Mutations in a nanobody designed against a bacterial DUF3553 domain-containing protein

The target is a bacterial DUF3553 domain-containing protein: MIPGEKKTAADVVTDEFEIGDQVKHPKWGVGTILFKSGSGENAKVVVVFPDEGQKKLLVRKARLKKVQ

The starting nanobody, numbered sequentially along its chain, is: QVQLVESGGGLVQAGDSLRLSCAASGRTPPLYLMGWFRQALGKEREFVAVIFSIIRFTYYTDSVKGRFTISRDNAKNTVYLQMNSLKPEDTAVYYCARLEPNDDFLFSDPGSYNYWGQGTQVTVSS

Modelled complex:
């Protein structure tokens, strides 16, 4: 699900993403994180995809992968 | 108190360029977005461009991509909109606005913005 599964699922989900990160969504491609809110299983990010606009995504369900 | 003051509008010909400025005064939080919106006569205010305070991020509405550039000068607390290759359909009052994000913001939605300037008129004749 979320990259890096050496911590609990909640820890991995909340710790991995920072404002300014480029992330890949399986449907919308690469976007940029603008905002984070919530914690644990309720953690959310606001991501902007160049061709799809702004999305508010639940980190636990969004299948986001950090772009290196 | 936060104040935003736009300047640089005017009457120009199609194909010309203009540069708008938005000077901000008062408190400046570390995390915010600055947007440009425009309102043509008889229409609702529409999103043009946005720039983020703490990362290198900009976004443009489709009709201005490649022609308009938003930028900022942090030392002057000023945001700019460089408008090239102007068209008659760019005629509008242009507004600068500041968004201080929370859980429910949309940067393209005027309702998400906390502070607004008075606007500056841009008129592009054919």
């Amino acid at each position: 699900m979320i990259p890096g599964e050496k911590k609990t699922a909640a820890d991995v989900v909340t710790d991995e993403f920072e404002i300014g990160d480029q992330v890949k969504h399986p449907k919308w491609g690469v976007g940029t994180i603008l905002f984070k809110s919530g914690s644990g299983e309720n953690a959310k990010v606001v991501v902007v995809f160049p061709d799809e606009g702004q999305k508010k995504l639940l980190v636990r369900k969004a299948r986001l992968k950090k772009v290196q | 108190q936060v104040q935003l003051v736009e300047s640089g509008g005017g009457l120009v010909q199609a194909g010309d360029s203009l540069r708008l400025s938005c000077a901000a005064s008062g408190r400046t939080p570390p995390l915010y977005l600055m947007g440009w919106f425009r309102q043509a006569l008889g229409k609702e205010r529409e999103f043009v461009a946005v720039i983020f305070s703490i990362i290198r991020f900009t976004y443009y509405t489709d009709s201005v991509k490649g022609r308009f550039t938003i930028s900022r000068d942090n030392a002057k607390n000023t945001v700019y909109l460089q408008m090239n290759s102007l068209k008659p359909e760019d005629t509008a009052v242009y507004y600068c606005a500041r968004l201080e994000p929370n859980d429910d913001f949309l940067f393209s939605d005027p309702g998400s913005y906390n502070y607004w300037g008075q606007g500056t008129q841009v008129t592009v004749s054919s």

Every structure and every effect on binding described here is a computed prediction rather than a measurement.

The first design carries F105Y and F107I in the binder's CDR3. F105 rests on target F35 and V46, F107 on target L34, V48 and Q54, and both form backbone hydrogen bonds with Q54. Between this pair and the starting nanobody, the predicted advantage goes to the start. Y105 keeps its contacts, but I107 packs only against V48, and binder L106 leaves Q54. Either thinner packing or the added hydroxyl could be responsible.

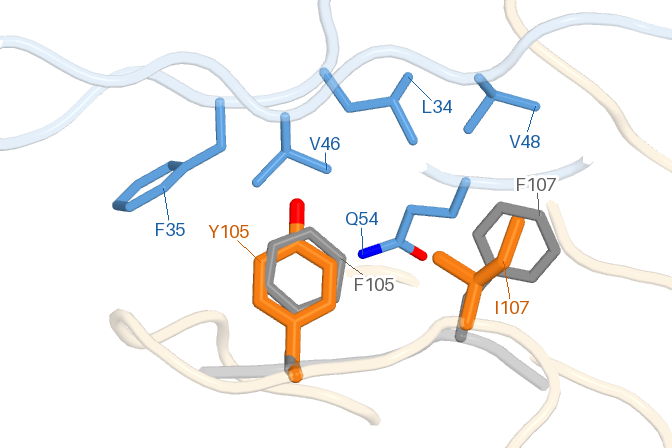
F105Y and F107I, with old side chains in gray, new ones in orange, and target L34, F35, V46, V48 and Q54 in blue. Each close-up shows one of several predicted models, with close polar atoms joined by dashes; the description keeps to bonds found in a majority of the models.

The next design combines F52L, L106F and F107L. Binder F52, in CDR2, lies against target I19 and L34, while L106 and F107 both touch target Q54. The mutations make predicted binding no different and are not kept. L52 only grazes L34, F106 still meets Q54, and L107 retains L34 and its backbone bond, suggesting that neither 52 nor 107 requires a ring.

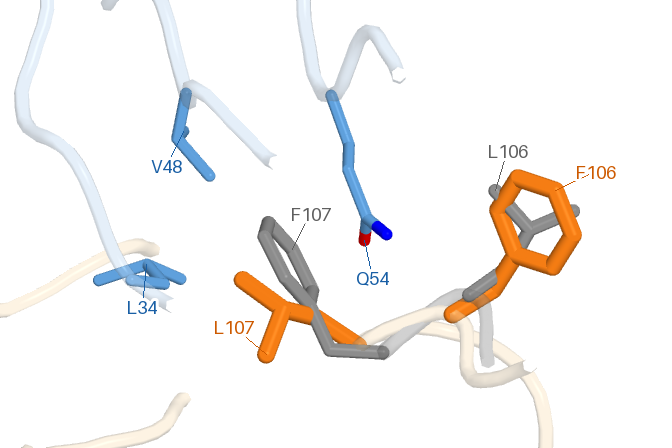
F107L and L106F beside target L34, V48 and Q54.

I55H, Y59A and L106Y follow. I55 touches target I19 and G20, Y59 meets target V48 and hydrogen-bonds to the P50 backbone, and L106 touches target Q54. The resulting binder is expected to grip less firmly than the best design so far. Y106 keeps Q54, but H55 holds only G20 and A59 has no stable contact, so lost CDR2 packing is a plausible cause.

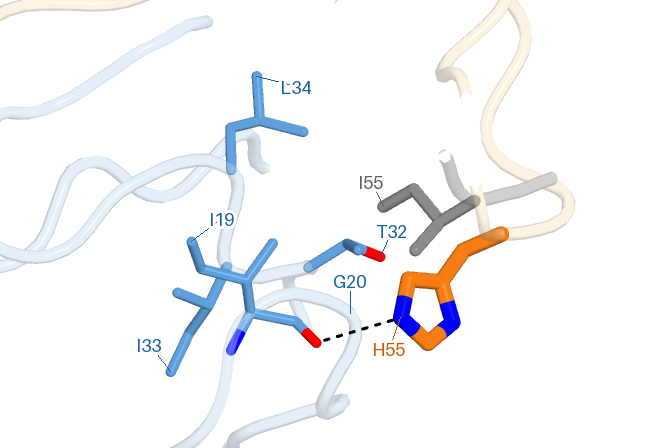
I55H among target I19, G20, T32, I33 and L34.

F57Y alters a CDR2 ring lying on target L34 and V48, and D104G removes a CDR3 side chain that brushes target K56. The computed call is worse. Y57 keeps both partners and binder I54 gains target I19, but binder Y59 loses its hydrogen bond and L106 its packing. A hydroxyl beside nonpolar residues, or a more flexible loop, may unsettle the fit.

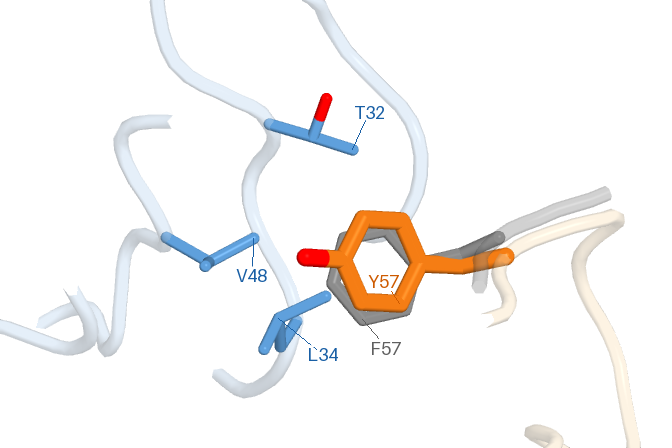
F57Y beside target T32, L34 and V48.

Y59L and D103L replace two hydrogen-bonding residues: Y59 bonds to target P50, and D103 to target S37 and, through a backbone bond, K56. With both in place, predicted binding is about the same, and neither is retained. L59 scarcely reaches target V48, whereas L103 packs against target F35, S37, K44 and K56. This new packing may offset the lost bonds.

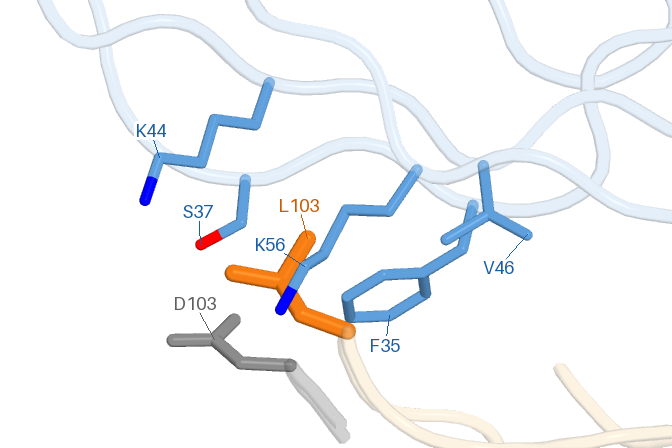
D103L among target F35, S37, K44, V46 and K56.

Another design joins F52R, F57Y and D104E, changing two rings on target L34 and the aspartate near target K56. If the binder acquires these, the complex is predicted to be far less stable. No reliable binding arrangement emerges, so contacts cannot explain the result, although arginine's charge probably suits the nonpolar target I19 and L34 poorly.

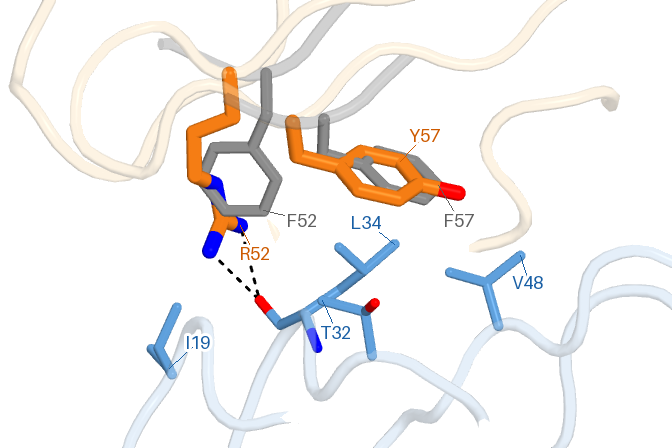
F57Y and F52R with target I19, T32, L34 and V48.

I55L and F105M exchange hydrophobic residues, the first over target I19 and G20, the second over target F35 and V46. The modelled advantage lies with the best design so far. L55 loses I19, and M105 trades F35 for target L34. Binder L31 also leaves F35 and Y59 loses its hydrogen bond, though D103 gains some packing. Shape appears to matter here as well as hydrophobicity.

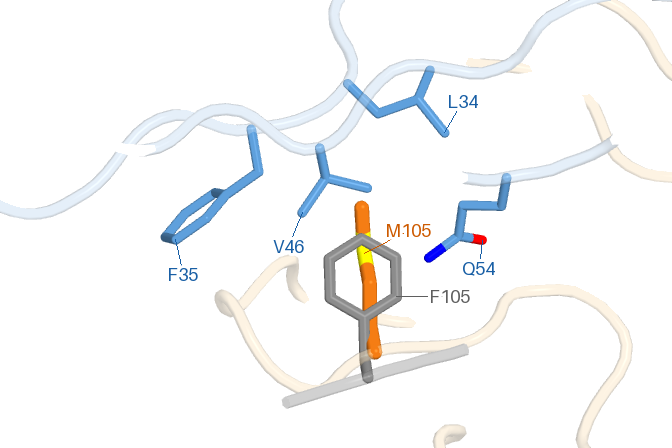
F105M beside target L34, F35, V46 and Q54.

F52V, I55M and F105Y change two residues on target I19 and the ring on target F35 and V46. Together they make predicted binding much weaker. The nanobody cannot be placed with confidence, which leaves the cause open; disturbing CDR2 and CDR3 at once may leave neither well anchored.

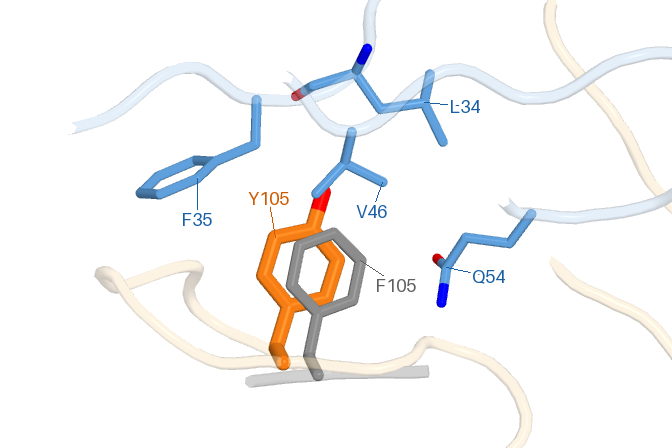
F105Y with target L34, F35, V46 and Q54.

P101A, D103H and L106G all fall in CDR3, where the original residues meet target F35, S37 and K56, and Q54, respectively. They yield a binder expected to hold the target far less firmly. There are no dependable contacts to inspect, but removing a proline and adding a glycine could both loosen the loop.

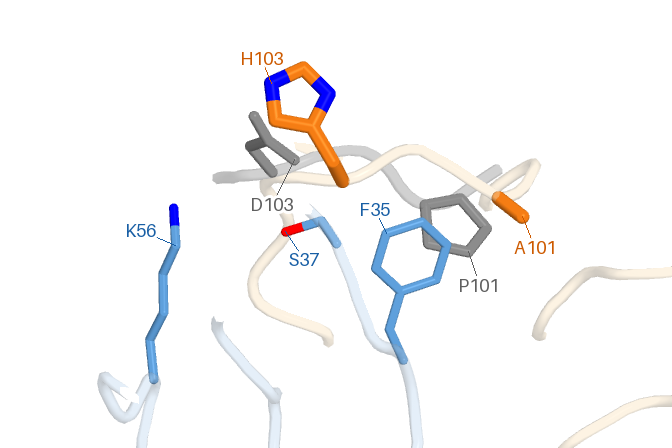
D103H and P101A with target F35, S37 and K56.

I55T, P101S and N102R affect the isoleucine on target I19 and G20, the proline on target F35, and an asparagine that skims F35. The prediction is far worse. The bound geometry is uncertain, so it is only an inference that polar replacements suit these nonpolar partners badly.

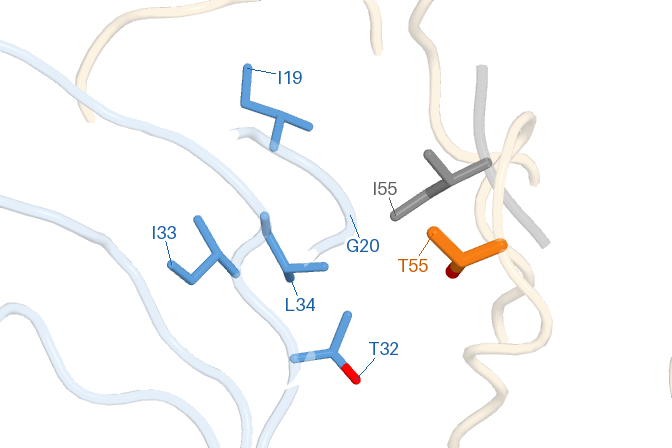
I55T among target I19, G20, T32, I33 and L34.

I54S changes a CDR2 residue in faint contact with target I19, and N114D a CDR3 residue with no lasting contact. With these in place, modelled binding roughly matches that of the best design so far, which is retained. Neither new residue steadily engages the target, probably explaining the indifference.

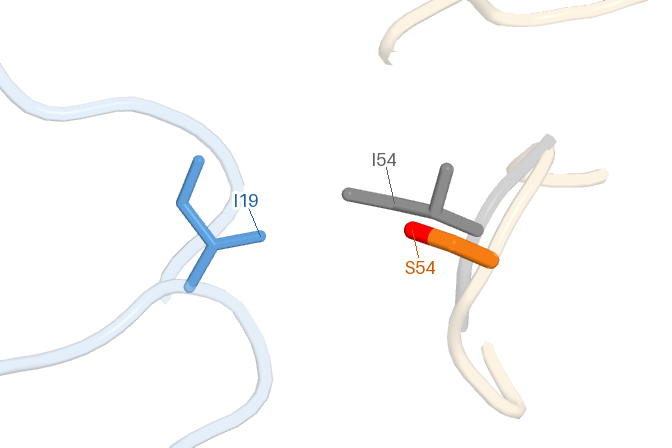
I54S near target I19.

I55D, F105Y and L106T replace the isoleucine on target I19 and G20, the ring on target F35 and V46, and the leucine on target Q54. Should the binder take on all three, the complex is expected to be much less stable. No trustworthy placement is available to show why, but a carboxylate would probably be costly to bury against I19.

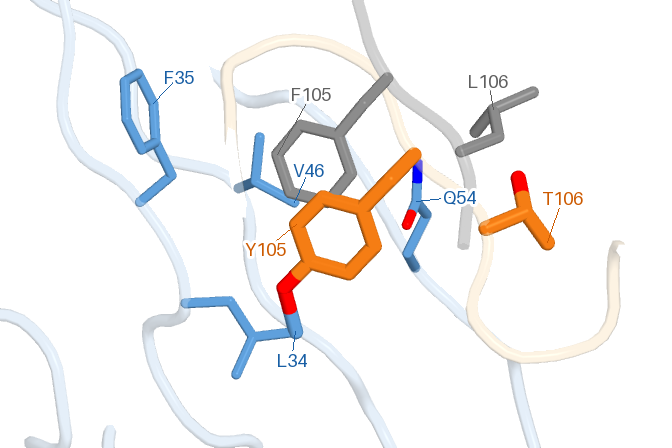
F105Y and L106T with target L34, F35, V46 and Q54.

D103E lengthens the acidic residue bonded to target S37 and K56, while F107L shrinks the side chain on target L34, V48 and Q54. The predicted advantage goes to this variant, which becomes the best design so far, with both mutations carried forward. E103 keeps only the backbone bond to K56. L107 retains L34, V48 and its backbone bond, and binder F105 gains L34. Leucine may let the loop settle more closely, but binder Y59 and L106 each lose an interaction, so the contacts do not clearly explain the gain or assign it to either mutation.

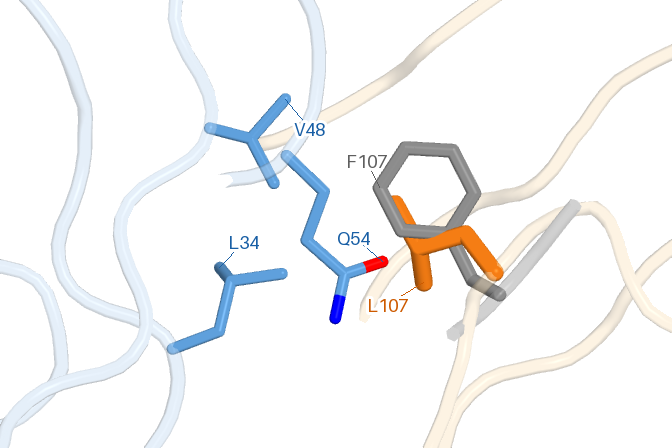
F107L beside target L34, V48 and Q54.

L31N, F52S and L106Y are made on this new background, in which L31 of CDR1 rests on target I19, F52 covers target I19 and L34, and L106 only brushes target Q54. They leave computed binding about unchanged and are not adopted. N31 lightly meets target I19, L34 and F35, S52 has no lasting contact, and Y106 stays marginal. The packing supplied by F52 therefore seems dispensable here.

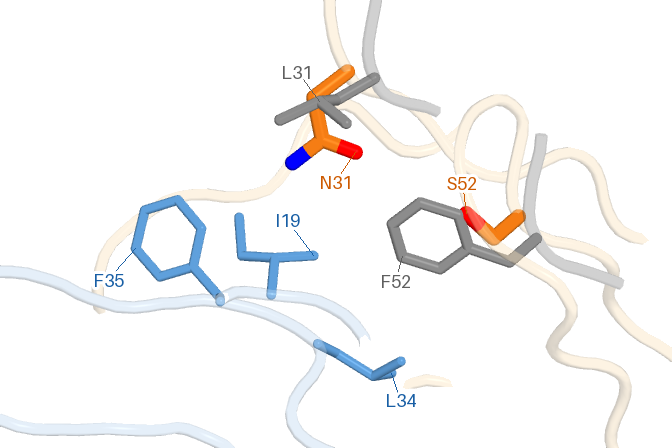
L31N and F52S beside target I19, L34 and F35.

L31N and L106Y then appear on their own, again replacing the leucines on target I19 and near target Q54. They yield a binder predicted to grip about as firmly as the best design so far, which stays in place. N31 just reaches I19 and Y106 just reaches Q54, suggesting that neither leucine contributes much in this background.

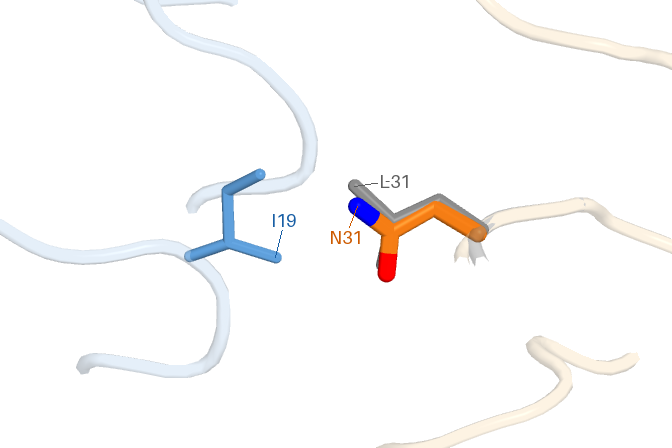
L31N near target I19.

I55F, L106G and L107K change the isoleucine now lying on target G20, the leucine skimming target Q54, and the leucine that covers target L34 and V48 and shares a backbone bond with Q54. The computed call is far worse. The model settles on no credible arrangement, so the cause is uncertain. A lysine facing nonpolar residues is a likely liability, although the bulkier ring or the flexible glycine may also contribute.

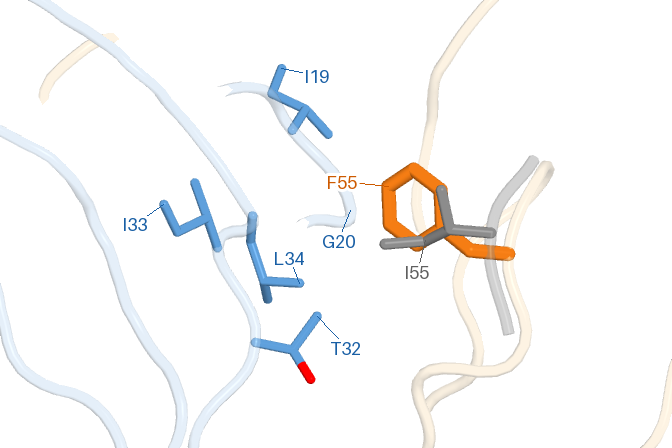
I55F, laid onto the earlier design's pose, among target I19, G20, T32, I33 and L34.

L31N and F52S are next combined with S53G. L31 touches target I19, F52 touches target I19 and L34, and S53, in CDR2, has no regular partner on the target. With all three in place, predicted binding is stronger than for the best design so far, and the mutations are kept. N31 now hydrogen-bonds to the backbone of target L34, while S52 and G53 make no sustained contact. Glycine may let the loops shift so that the asparagine can reach this strand. The earlier design with L31N and F52S also carries L106Y, however, so the comparison does not isolate S53G.

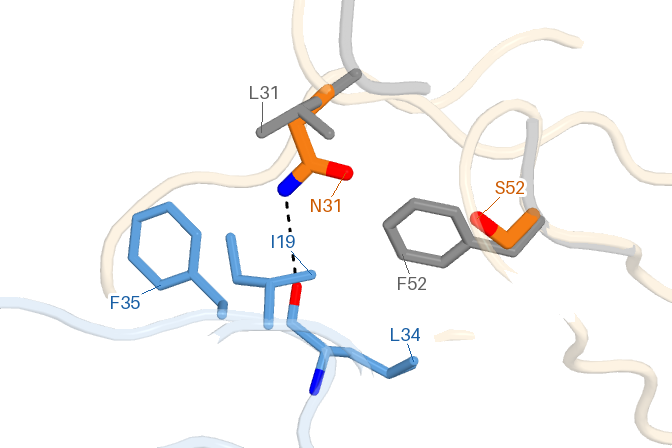
L31N and F52S with target I19, L34 and F35.

The best design overall carries L31N, F52S, S53G, D103E and F107L. It is predicted to bind far better than the starting nanobody, with a confidently modelled interface, and its sequence is: QVQLVESGGGLVQAGDSLRLSCAASGRTPPNYLMGWFRQALGKEREFVAVISGIIRFTYYTDSVKGRFTISRDNAKNTVYLQMNSLKPEDTAVYYCARLEPNEDFLLSDPGSYNYWGQGTQVTVSS

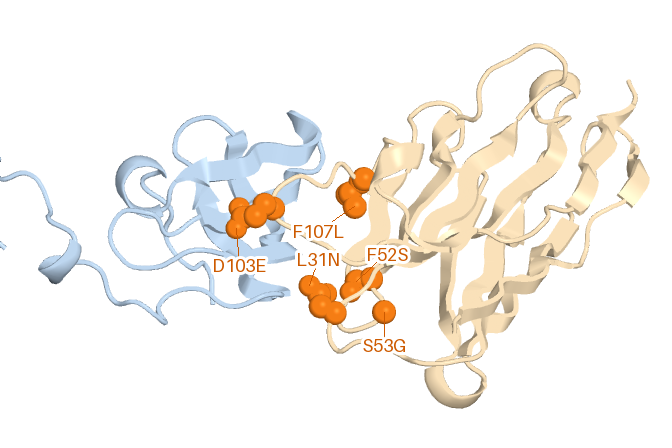
The whole final complex, with the target in pale blue, the binder in pale orange, and the side chains that differ from the start as orange spheres.

The predictions favor a binder that covers the nonpolar strand surface formed by target L34, F35, V46 and V48 with well-fitted hydrophobic side chains. In the final CDR3, P101 lies on target F35, F105 on target L34, F35 and V46, and L107 on target L34. In CDR2, I55 meets target I19 and G20, F57 spans target T32, L34 and V48, and Y59 also rests on V48. Polar interactions surround this core. Binder positions 105 and 107 form backbone hydrogen bonds with target Q54, and N31 bonds to the backbone of target L34. In the final model, the acidic E103 and D104 both form salt bridges with target K56, and E103 also bonds to target S37.

The predictions accept a small serine at binder position 52 and tolerate some change at 54, 106 and 114. They disfavor every design that replaces I55, F57, P101 or F105, even conservatively, and designs that put a charge at 52, 55 or 107 fare especially badly. Because these mutations always come with others, the individual blame remains an inference. The favored course is to keep isoleucine at 55, proline at 101, phenylalanine at 57 and 105 and leucine at 107, to offer a hydrogen-bonding side chain at 31, and to keep charge off the nonpolar core, placing acidic residues beside target K56.